Scientist: The binder covers a patch of loops on 6-carboxy-5,6,7,8-tetrahydropterin synthase, with short stretches of strand and helix.

The target sequence is MFRLTIHTAFAAAHNLINYQGDCENLHGHNWKVEVSVTTNELDKAGLGIDFKILKRETNTLLKTLDHKYLNELPPFLEVSPSSENIARYLYHELTKILGSDKVKVEMVTVWESDFAAASYYE

The starting antibody Fv is VH: QVQLKQSGPGLVQPSQSLSITCTVSGFSLTSYAVHWVRQSPGKGLEWLGVIFSGGDIWYNTPFTSRLSINKDNSKSQVFFKMNSLQSNDTAIYYCARLDRKKKKVLDYWGQGTLVTVSA VL: DILLTQSPVILSVSPGERVSFSCRASQSVYKSLHWYQQRTNGSPRLLIKYASTLADGIPSRFSGSGSGTDFTLSINSVESEDIADYYCQQSLEISNTFGAGTKLELK

Computed backbone of the complex, before any changes:
């Protein structure tokens, strides 16, 4: 079994719904994103998936969040755009984009700081 | 009573710097973001940047190299500085409050500061 | 950037007439489209938020509709105090863009 991992980022503004504290106020945030995929098959070049493809598809998805007020986007109208919910949203969207018989999205991790992250996996 | 009051005289020589202070009352800068918008005959209303309640600052891309926004929460003041002004920077400059909850609207505006860059 | 195109540039009407202002976005902003009124020498004043919700203190003769890319502001019976410029603004992107405005004038 092979695991391939990329790191990327996006920047957005958000606030937490139903929260009492500083995070209930709108604030800007830089999000570090890690995506891990698994496969047990390699192609004839010895690749499980091309990192250029993994990074391109991930960054294309992140552009839909980048420089937005996340609370204005359909996925977050009813669901608070917390790190946990962002990680879950990205996991499911990337699974649709990248998933196959050969390749499975294993986990998406979203850092809300250098010291704290939320991960979603199934 | 929510108010945003702007300072600063309006006549600036080319290549000089513009400084505007937006003094707020009736709300806390620790709870609300403040946006800067300018209005000119040629380009209409143009968003310049924002300082969020936590202090994060985001600029409109064309202004990144010459715009600086800061604040002092204890003095209830937001500071706007733009360098290297040219004649096409002649405009009315506004500070405006962003509603802090799910309403991403500019609900209160300053009175505006007319800035004229002499030719 | 999301481009907002307002039409017409000028509306000339008699008092009591119904008027409509158009704003079209270059891509969907869902319902994140707002309308402002600006009288001569005044600051912009929020009229309609999120396509159709009246802001506090705005007369009921104002209304808004639309979603996605096509939005309309309406005044069902124009009064002389409504003479102003009207702007749409999107708040989906942090770099909030505005339309070029529509001037309302009396005949």
């Amino acid at each position: 079994m092979f695991r391939l991992t990329i790191h990327t980022a996006f920047a957005a503004a958000h606030n937490l719904i139903n929260y009492q504290g500083d995070c209930e106020n709108l604030h800007g945030h830089n999000w570090k994103v890690e995506v891990s995929v698994t496969t047990n098959e390699l192609d004839k070049a010895g690749l499980g998936i091309d990192f250029k493809i993994l990074k391109r598809e991930t960054n294309t998805l992140l552009k839909t969040l980048d420089h937005k007020y996340l609370n204005e986007l359909p996925p977050f109208l009813e669901v608070s755009p917390s790190s946990e919910n962002i990680a879950r949203y990205l996991y499911h969207e990337l699974t649709k984009i990248l998933g196959s018989d050969k390749v499975k999205v294993e986990m998406v991790t979203v850092w809300e700081s250098d010291f704290a992250a939320a991960s979603y996996y199934e | 009573q929510v108010q945003l009051k702007q300072s600063g005289p309006g006549l600036v020589q080319p290549s000089q710097s513009l400084s505007i202070t937006c003094t707020v009352s009736g709300f806390s800068l620790t709870s609300y973001a403040v946006h800067w918008v300018r209005q000119s005959p040629g380009k209409g209303l143009e968003w310049l940047g924002v300082i969020f309640s936590g202090g994060d600052i985001w600029y409109n891309t064309p202004f990144t190299s010459r715009l600086s926004i800061n604040k002092d929460n204890s003095k209830s003041q937001v500071f706007f500085k733009m360098n290297s002004l040219q004649s096409n920077d002649t405009a009315i400059y506004y500070c405006a409050r962003l509603d802090r909850k799910k309403k991403k609207v500019l609900d209160y505006w300053g009175q505006g500061t007319l800035v004229t860059v002499s030719a | 950037d999301i481009l907002l195109t307002q039409s017409p540039v000028i509306l000339s009407v008699s008092p009591g007439e119904r008027v409509s202002f158009s704003c079209r976005a270059s891509q969907s902003v869902y319902k994140s489209l707002h309308w402002y009124q600006q009288r001569t020498n005044g600051s912009p004043r929020l009229l309609i938020k999120y396509a159709s919700t009246l802001a506090d203190g705005i007369p009921s003769r104002f209304s808004g509709s639309g979603s996605g890319t096509d939005f309309t502001l309406s005044i069902n019976s124009v009064e002389s105090e409504d003479i102003a410029d009207y702007y749409c603004q999107q708040s989906l992107e942090i770099s909030n863009t505005f339309g070029a405005g529509t001037k309302l004038e009396l005949k």

Colleague: Numbering runs sequentially along each chain, and binder residues always carry their chain's name. The complexes are modelled, so structures and outcomes alike are predictions, not measurements.

Scientist: The first trial pairs heavy-chain A33->P and W58->F. The alanine has no steady contact; the tryptophan lies against target A11, A12, G28 and H67. Does the modelled complex tighten or loosen?

Colleague: Neither, so the starting design remains the incumbent, our best so far. Proline reaches target L26, while the smaller ring gives up A12.

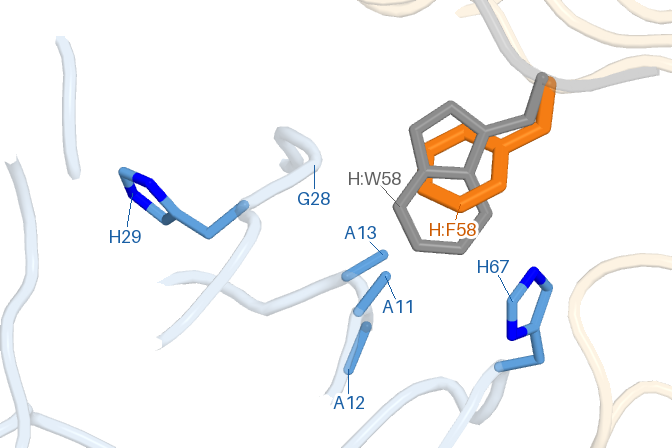
Heavy-chain W58->F near target A11, A12, G28 and H67, with the old side chain gray, the new orange and the target blue. The close-ups each come from a single predicted structure, whose polar contacts are dashed; the description keeps to bonds found in a majority of the models.

Scientist: Next come heavy-chain F52->Y and light-chain Y50->P and L92->M. The phenylalanine touches target A13, L26 to G28 and Y69; the tyrosine hydrogen-bonds to E72; the leucine meets Y69, E72 and L73. How well does this bind?

Colleague: Probably less well, and no reliable pose emerges. Proline cannot make tyrosine's hydrogen bond, which may contribute.

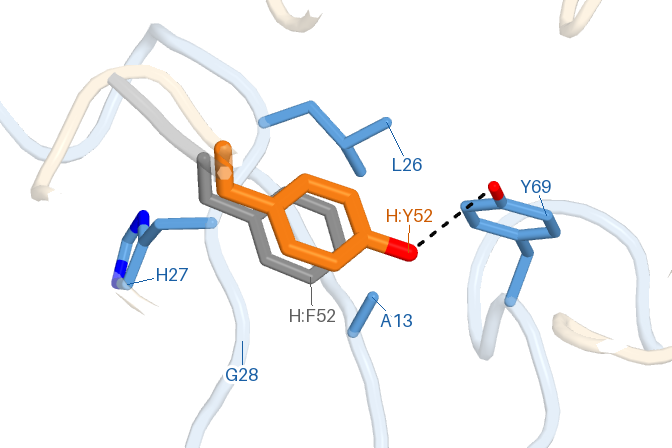
Heavy-chain F52->Y near target A13, L26 and Y69.

Scientist: Should I prioritize heavy-chain D56->E with K104->I? The aspartate grazes target G28 and H29; the lysine hydrogen-bonds to N15 and rests against L26, Y69 and E72.

Colleague: No particular reason; predicted binding is about unchanged. Glutamate settles against target G28, and isoleucine keeps the lysine's packing, suggesting the amine is dispensable.

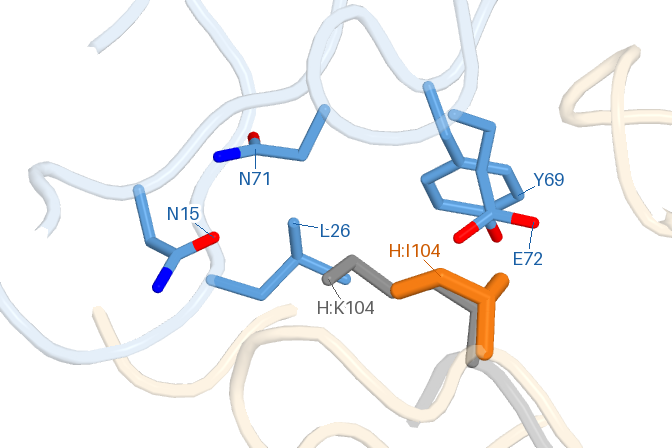
Heavy-chain K104->I near target N15, L26, Y69 and E72.

Scientist: Is heavy-chain W58->F with K104->I deleterious? Those residues cover target A11, A12, G28 and H67, and N15, L26, Y69 and E72, respectively.

Colleague: No, it is predicted neutral. Phenylalanine retains only target A11 and H67, and isoleucine packs as before. Both substitutions seem tolerated.

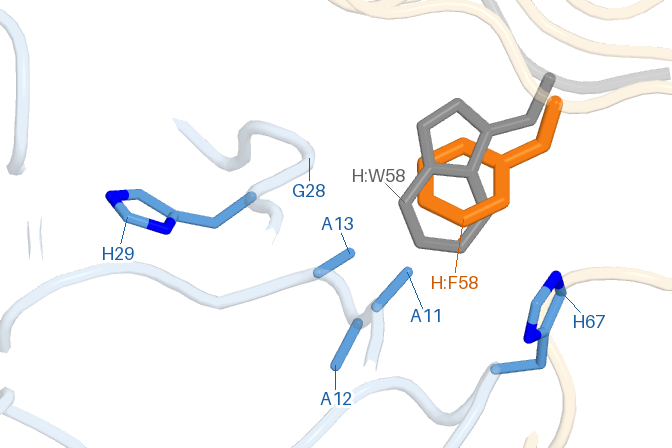
Heavy-chain W58->F near target A11, G28 and H67.

Scientist: Light-chain Y30 touches target P74, and light-chain S91 skims Y69 and E72. Do Y30->M and S91->H favour binding or disfavour it?

Colleague: They disfavour it in the model. Methionine keeps target P74, histidine hydrogen-bonds to Y69, and heavy-chain K101 gains a salt bridge to E24. But light-chain L92 and I94 lose target L73 and A12, so perhaps their loop shifts.

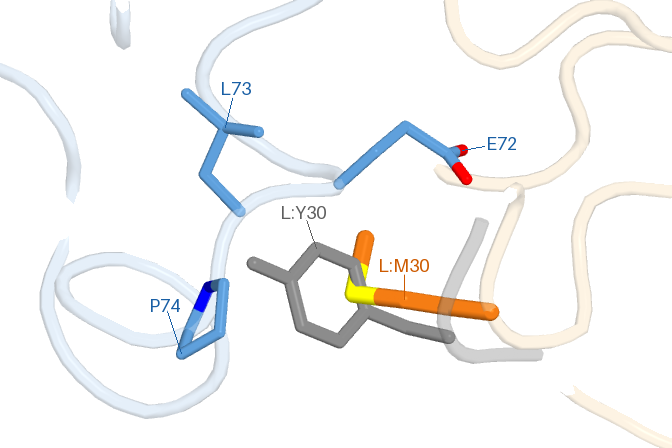
Light-chain Y30->M near target P74.

Scientist: Take heavy-chain L98->E with light-chain S32->K and L92->Y. The first leucine touches target L26 and Y69, the serine hydrogen-bonds to E72, and the second leucine meets Y69, E72 and L73. Tighter or looser?

Colleague: Much looser in the model, with no dependable pose. Burying a charge against target L26 and Y69 could be costly, as could crowding E72.

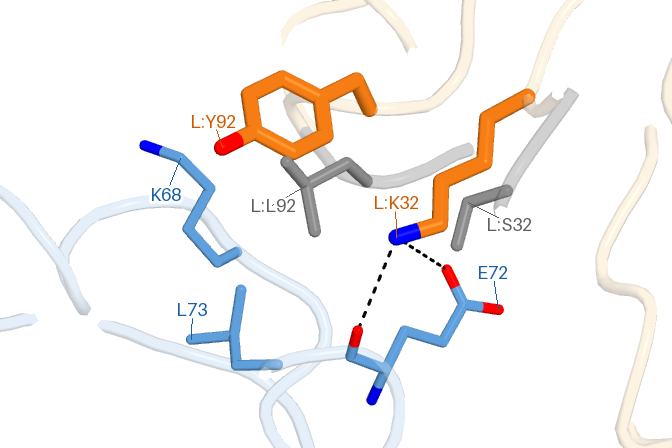
Light-chain L92->Y and S32->K near target K68, E72 and L73.

Scientist: How is binding after heavy-chain L98->G and light-chain I94->N? The leucine touches target L26 and Y69; the isoleucine covers A12, A13 and H67 to Y69, with a backbone hydrogen bond to H67.

Colleague: Probably far weaker, and the model cannot place the binder with confidence. Both mutations remove hydrophobic surface around target Y69, a plausible cause.

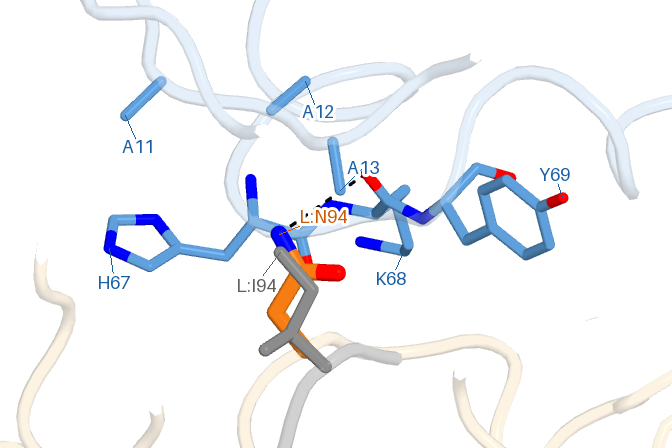
Light-chain I94->N near target A12, A13, H67 and Y69.

Scientist: Should I prioritize heavy-chain D56->I and L98->N with light-chain S91->T and E93->T? The aspartate and serine make glancing contacts, the leucine touches target L26 and Y69, and the glutamate forms a salt bridge with K68.

Colleague: No, predicted binding falls. Isoleucine gains packing on target G28 and H29, but the salt bridge goes, asparagine only brushes L26, and heavy-chain H35 and F52 lose target Y69. Those losses probably dominate.

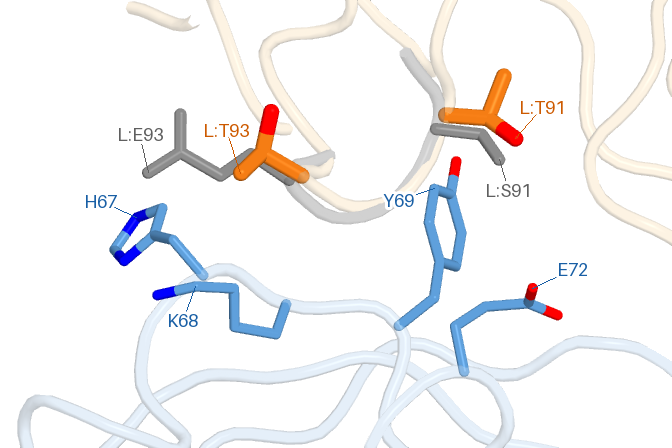
Light-chain E93->T and S91->T near target K68, Y69 and E72.

Scientist: Is heavy-chain K104->R with light-chain S32->Y deleterious? The lysine hydrogen-bonds to target N15 and packs beside E72, which the serine hydrogen-bonds to.

Colleague: Yes, severely so in the prediction, with no trustworthy pose. Larger side chains may not fit together around target E72.

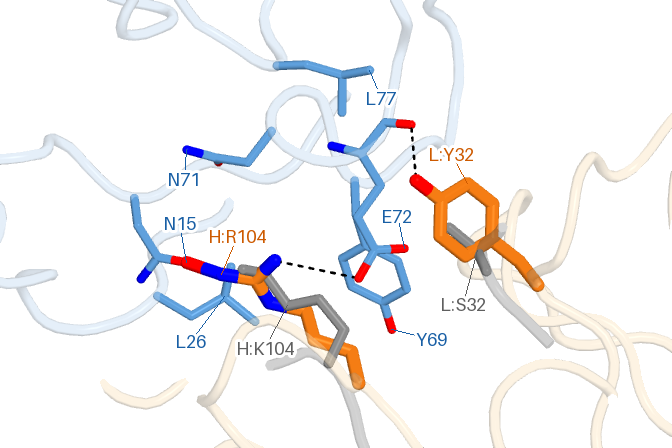
Heavy-chain K104->R and light-chain S32->Y near target N15, Y69 and E72.

Scientist: Now heavy-chain A33->P, D56->E, R100->H and K104->I. The arginine forms a salt bridge with target E24 and hydrogen bonds with N25 and L26; the others start as before. Is binding favoured or disfavoured?

Colleague: Favoured, the model says, and this becomes the incumbent. Histidine gives up target E24, packs against N25 and L26, and hydrogen-bonds to the L26 backbone. Proline and isoleucine also touch L26, and glutamate touches G28. Snugger packing may explain it. The histidine is the only mutation absent from the neutral trials, but it may need its companions.

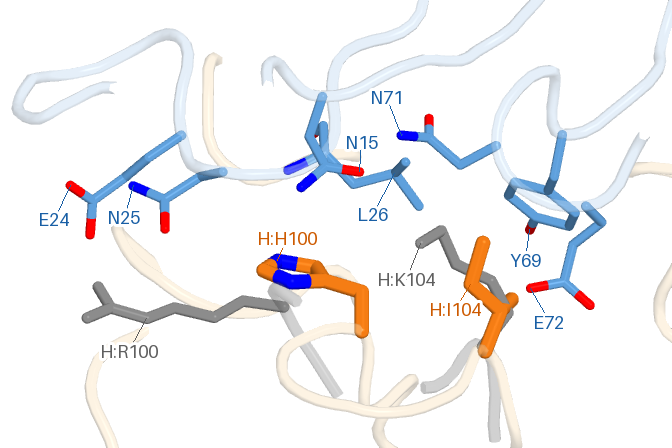
Heavy-chain K104->I and R100->H near target E24, N25, L26 and Y69.

Scientist: Heavy-chain K103 has no steady contact, while light-chain I94 covers target A12, A13 and H67 to Y69. Do K103->R and I94->V tighten or loosen the complex?

Colleague: They tighten the modelled complex, and both carry forward. Arginine packs against target E72 and L77 and forms a salt bridge with E72, while heavy-chain I104 gains a backbone hydrogen bond to that glutamate. Valine keeps target Y69 and the H67 backbone bond but sheds other packing, so arginine is the likelier contributor.

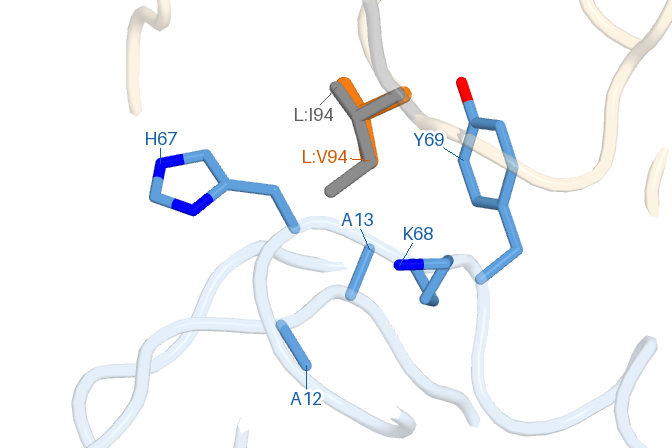
Light-chain I94->V near target A12, A13, H67 and Y69.

Scientist: Consider heavy-chain S31->R, F52->Y and I104->V with light-chain S91->Y. The serines barely reach the target; the phenylalanine covers A13 and L26 to G28, and the isoleucine L26, Y69 and E72. How well does it bind?

Colleague: Probably less well. Arginine forms a salt bridge with target E24 and both tyrosines hydrogen-bond to Y69, but heavy-chain H35 loses its own bond there and valine loses target L26. New polar contacts may simply displace existing ones.

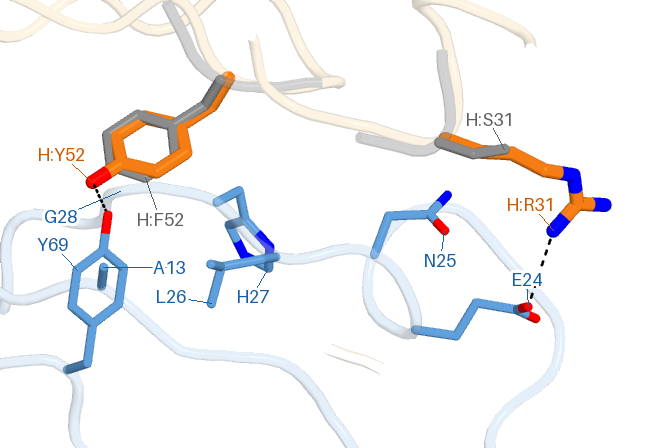
Heavy-chain F52->Y and S31->R near target E24, L26 and Y69.

Scientist: Should I prioritize heavy-chain T30->D, S53->L and L98->D with light-chain S91->D? The threonine makes a backbone hydrogen bond to target N25, the leucine touches Y69, and the serines make only slight contact.

Colleague: No, predicted binding falls sharply, leaving no credible pose. The added negative charges may suit neither target Y69 nor the acidic E24 and E72 nearby.

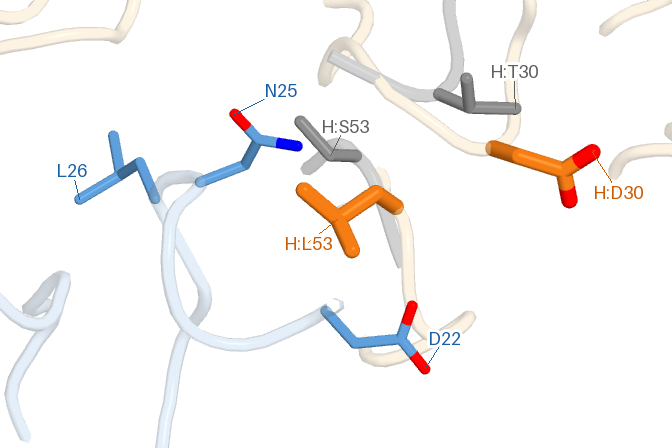
Heavy-chain S53->L and T30->D near target D22, N25 and L26.

Scientist: Is heavy-chain S53->P with light-chain S91->L and V94->I deleterious? The first serine grazes target N25 and L26, the second Y69 and E72; the valine holds H67 and Y69.

Colleague: No, it is predicted advantageous and becomes the incumbent. Proline packs against target N25, isoleucine recovers A12, A13, H67 and K68, and heavy-chain F52 regains target Y69, lost in the previous incumbent. Leucine still makes little contact. Fuller packing probably helps, though no mutation is isolated.

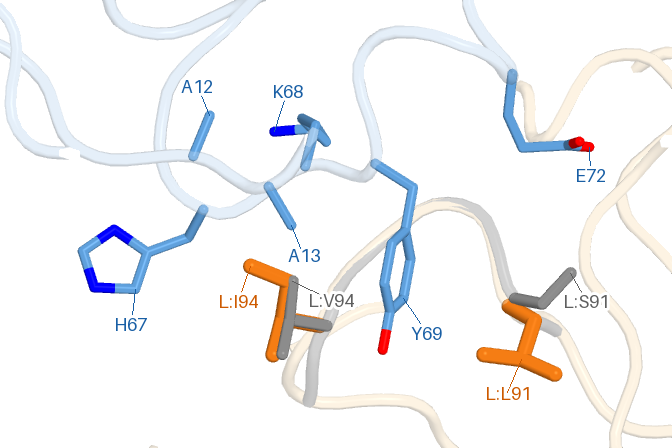
Light-chain V94->I and S91->L near target A12, H67, Y69 and E72.

Scientist: Do heavy-chain P53->S, W58->F and R103->K favour binding or disfavour it? Proline touches target N25, tryptophan A11, A12, G28 and H67, and arginine E72 and L77.

Colleague: They are predicted to disfavour it. Serine only skims the target, phenylalanine drops A12, and lysine has no steady contact. Since the phenylalanine was tolerated earlier, the reversions are likelier causes.

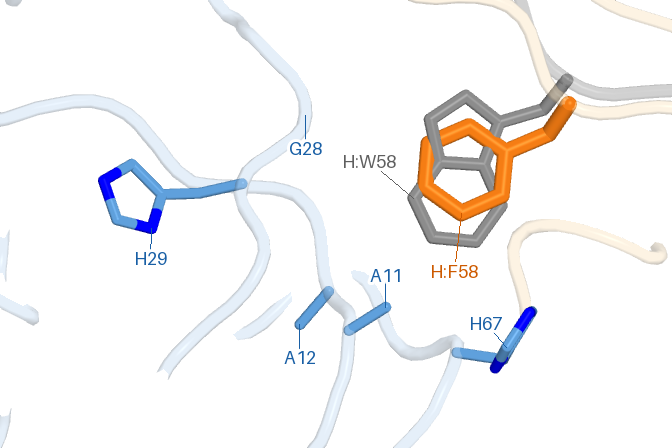
Heavy-chain W58->F near target A11, A12, G28 and H67.

Scientist: Heavy-chain E56 brushes target H27 and G28; light-chain S32 hydrogen-bonds to target E72. Do E56->L and S32->G tighten or loosen things?

Colleague: They loosen the computed complex. Leucine packs against target G28, but glycine has no hydroxyl for E72, and heavy-chain contacts with target N25 and L77 slip. The missing hydrogen bond may matter.

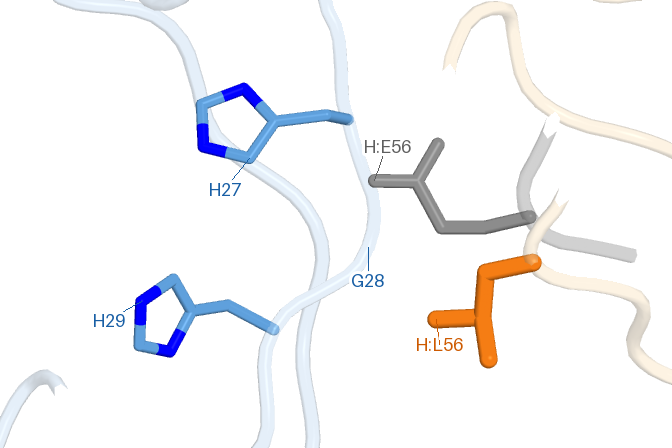
Heavy-chain E56->L near target H27, G28 and H29.

Scientist: And after heavy-chain P53->L and light-chain S32->N? The proline touches target N25, and the serine hydrogen-bonds to E72.

Colleague: Binding is probably weaker. Leucine keeps target N25 and asparagine bonds to the E72 backbone, but heavy-chain T30 and H100 lose target N25, and heavy-chain P33 loses target L26. Extra bulk may disturb the fit.

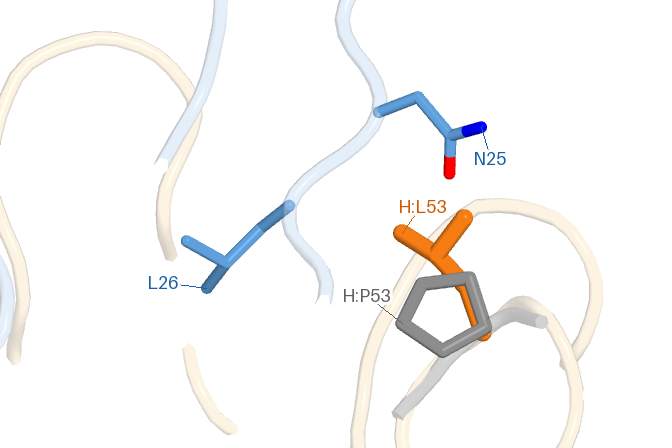
Heavy-chain P53->L near target N25 and L26.

Scientist: Which design comes out best?

Colleague: The incumbent from trial 14, carrying heavy-chain A33->P, S53->P, D56->E, R100->H, K103->R and K104->I, plus light-chain S91->L. It is predicted to bind far better than the start, with moderate confidence in its interface.

Its sequence is VH: QVQLKQSGPGLVQPSQSLSITCTVSGFSLTSYPVHWVRQSPGKGLEWLGVIFPGGEIWYNTPFTSRLSINKDNSKSQVFFKMNSLQSNDTAIYYCARLDHKKRIVLDYWGQGTLVTVSA VL: DILLTQSPVILSVSPGERVSFSCRASQSVYKSLHWYQQRTNGSPRLLIKYASTLADGIPSRFSGSGSGTDFTLSINSVESEDIADYYCQQLLEISNTFGAGTKLELK

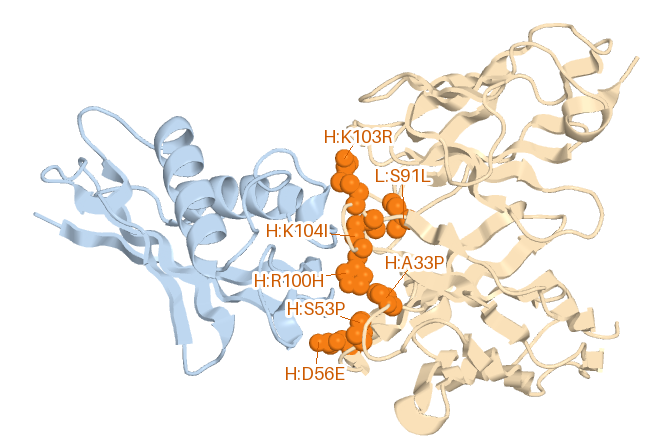
The final complex, with the target pale blue, the binder pale orange and the side chains that differ from the start as orange spheres.

Scientist: So what does this target want?

Colleague: The predictions favour hydrophobic packing around target L26 and Y69, from heavy-chain F52, L98 and I104 and light-chain I94, with heavy-chain H35 hydrogen-bonding to target Y69. Target N25 and L26 suit compact rings at heavy-chain 33, 53 and 100, and the strand around target A11 takes an aromatic at heavy-chain 58. Target E72 suits arginine at heavy-chain 103 and a small hydroxyl at light-chain 32, while target K68 pairs with light-chain E93, beside the packing of light-chain L92.

They argue against polar residues or glycine at heavy-chain 98, replacing light-chain S32, and aromatics at light-chain 91, though each was tested only alongside other mutations. An added salt bridge or hydrogen bond seems a poor trade when existing contacts give way.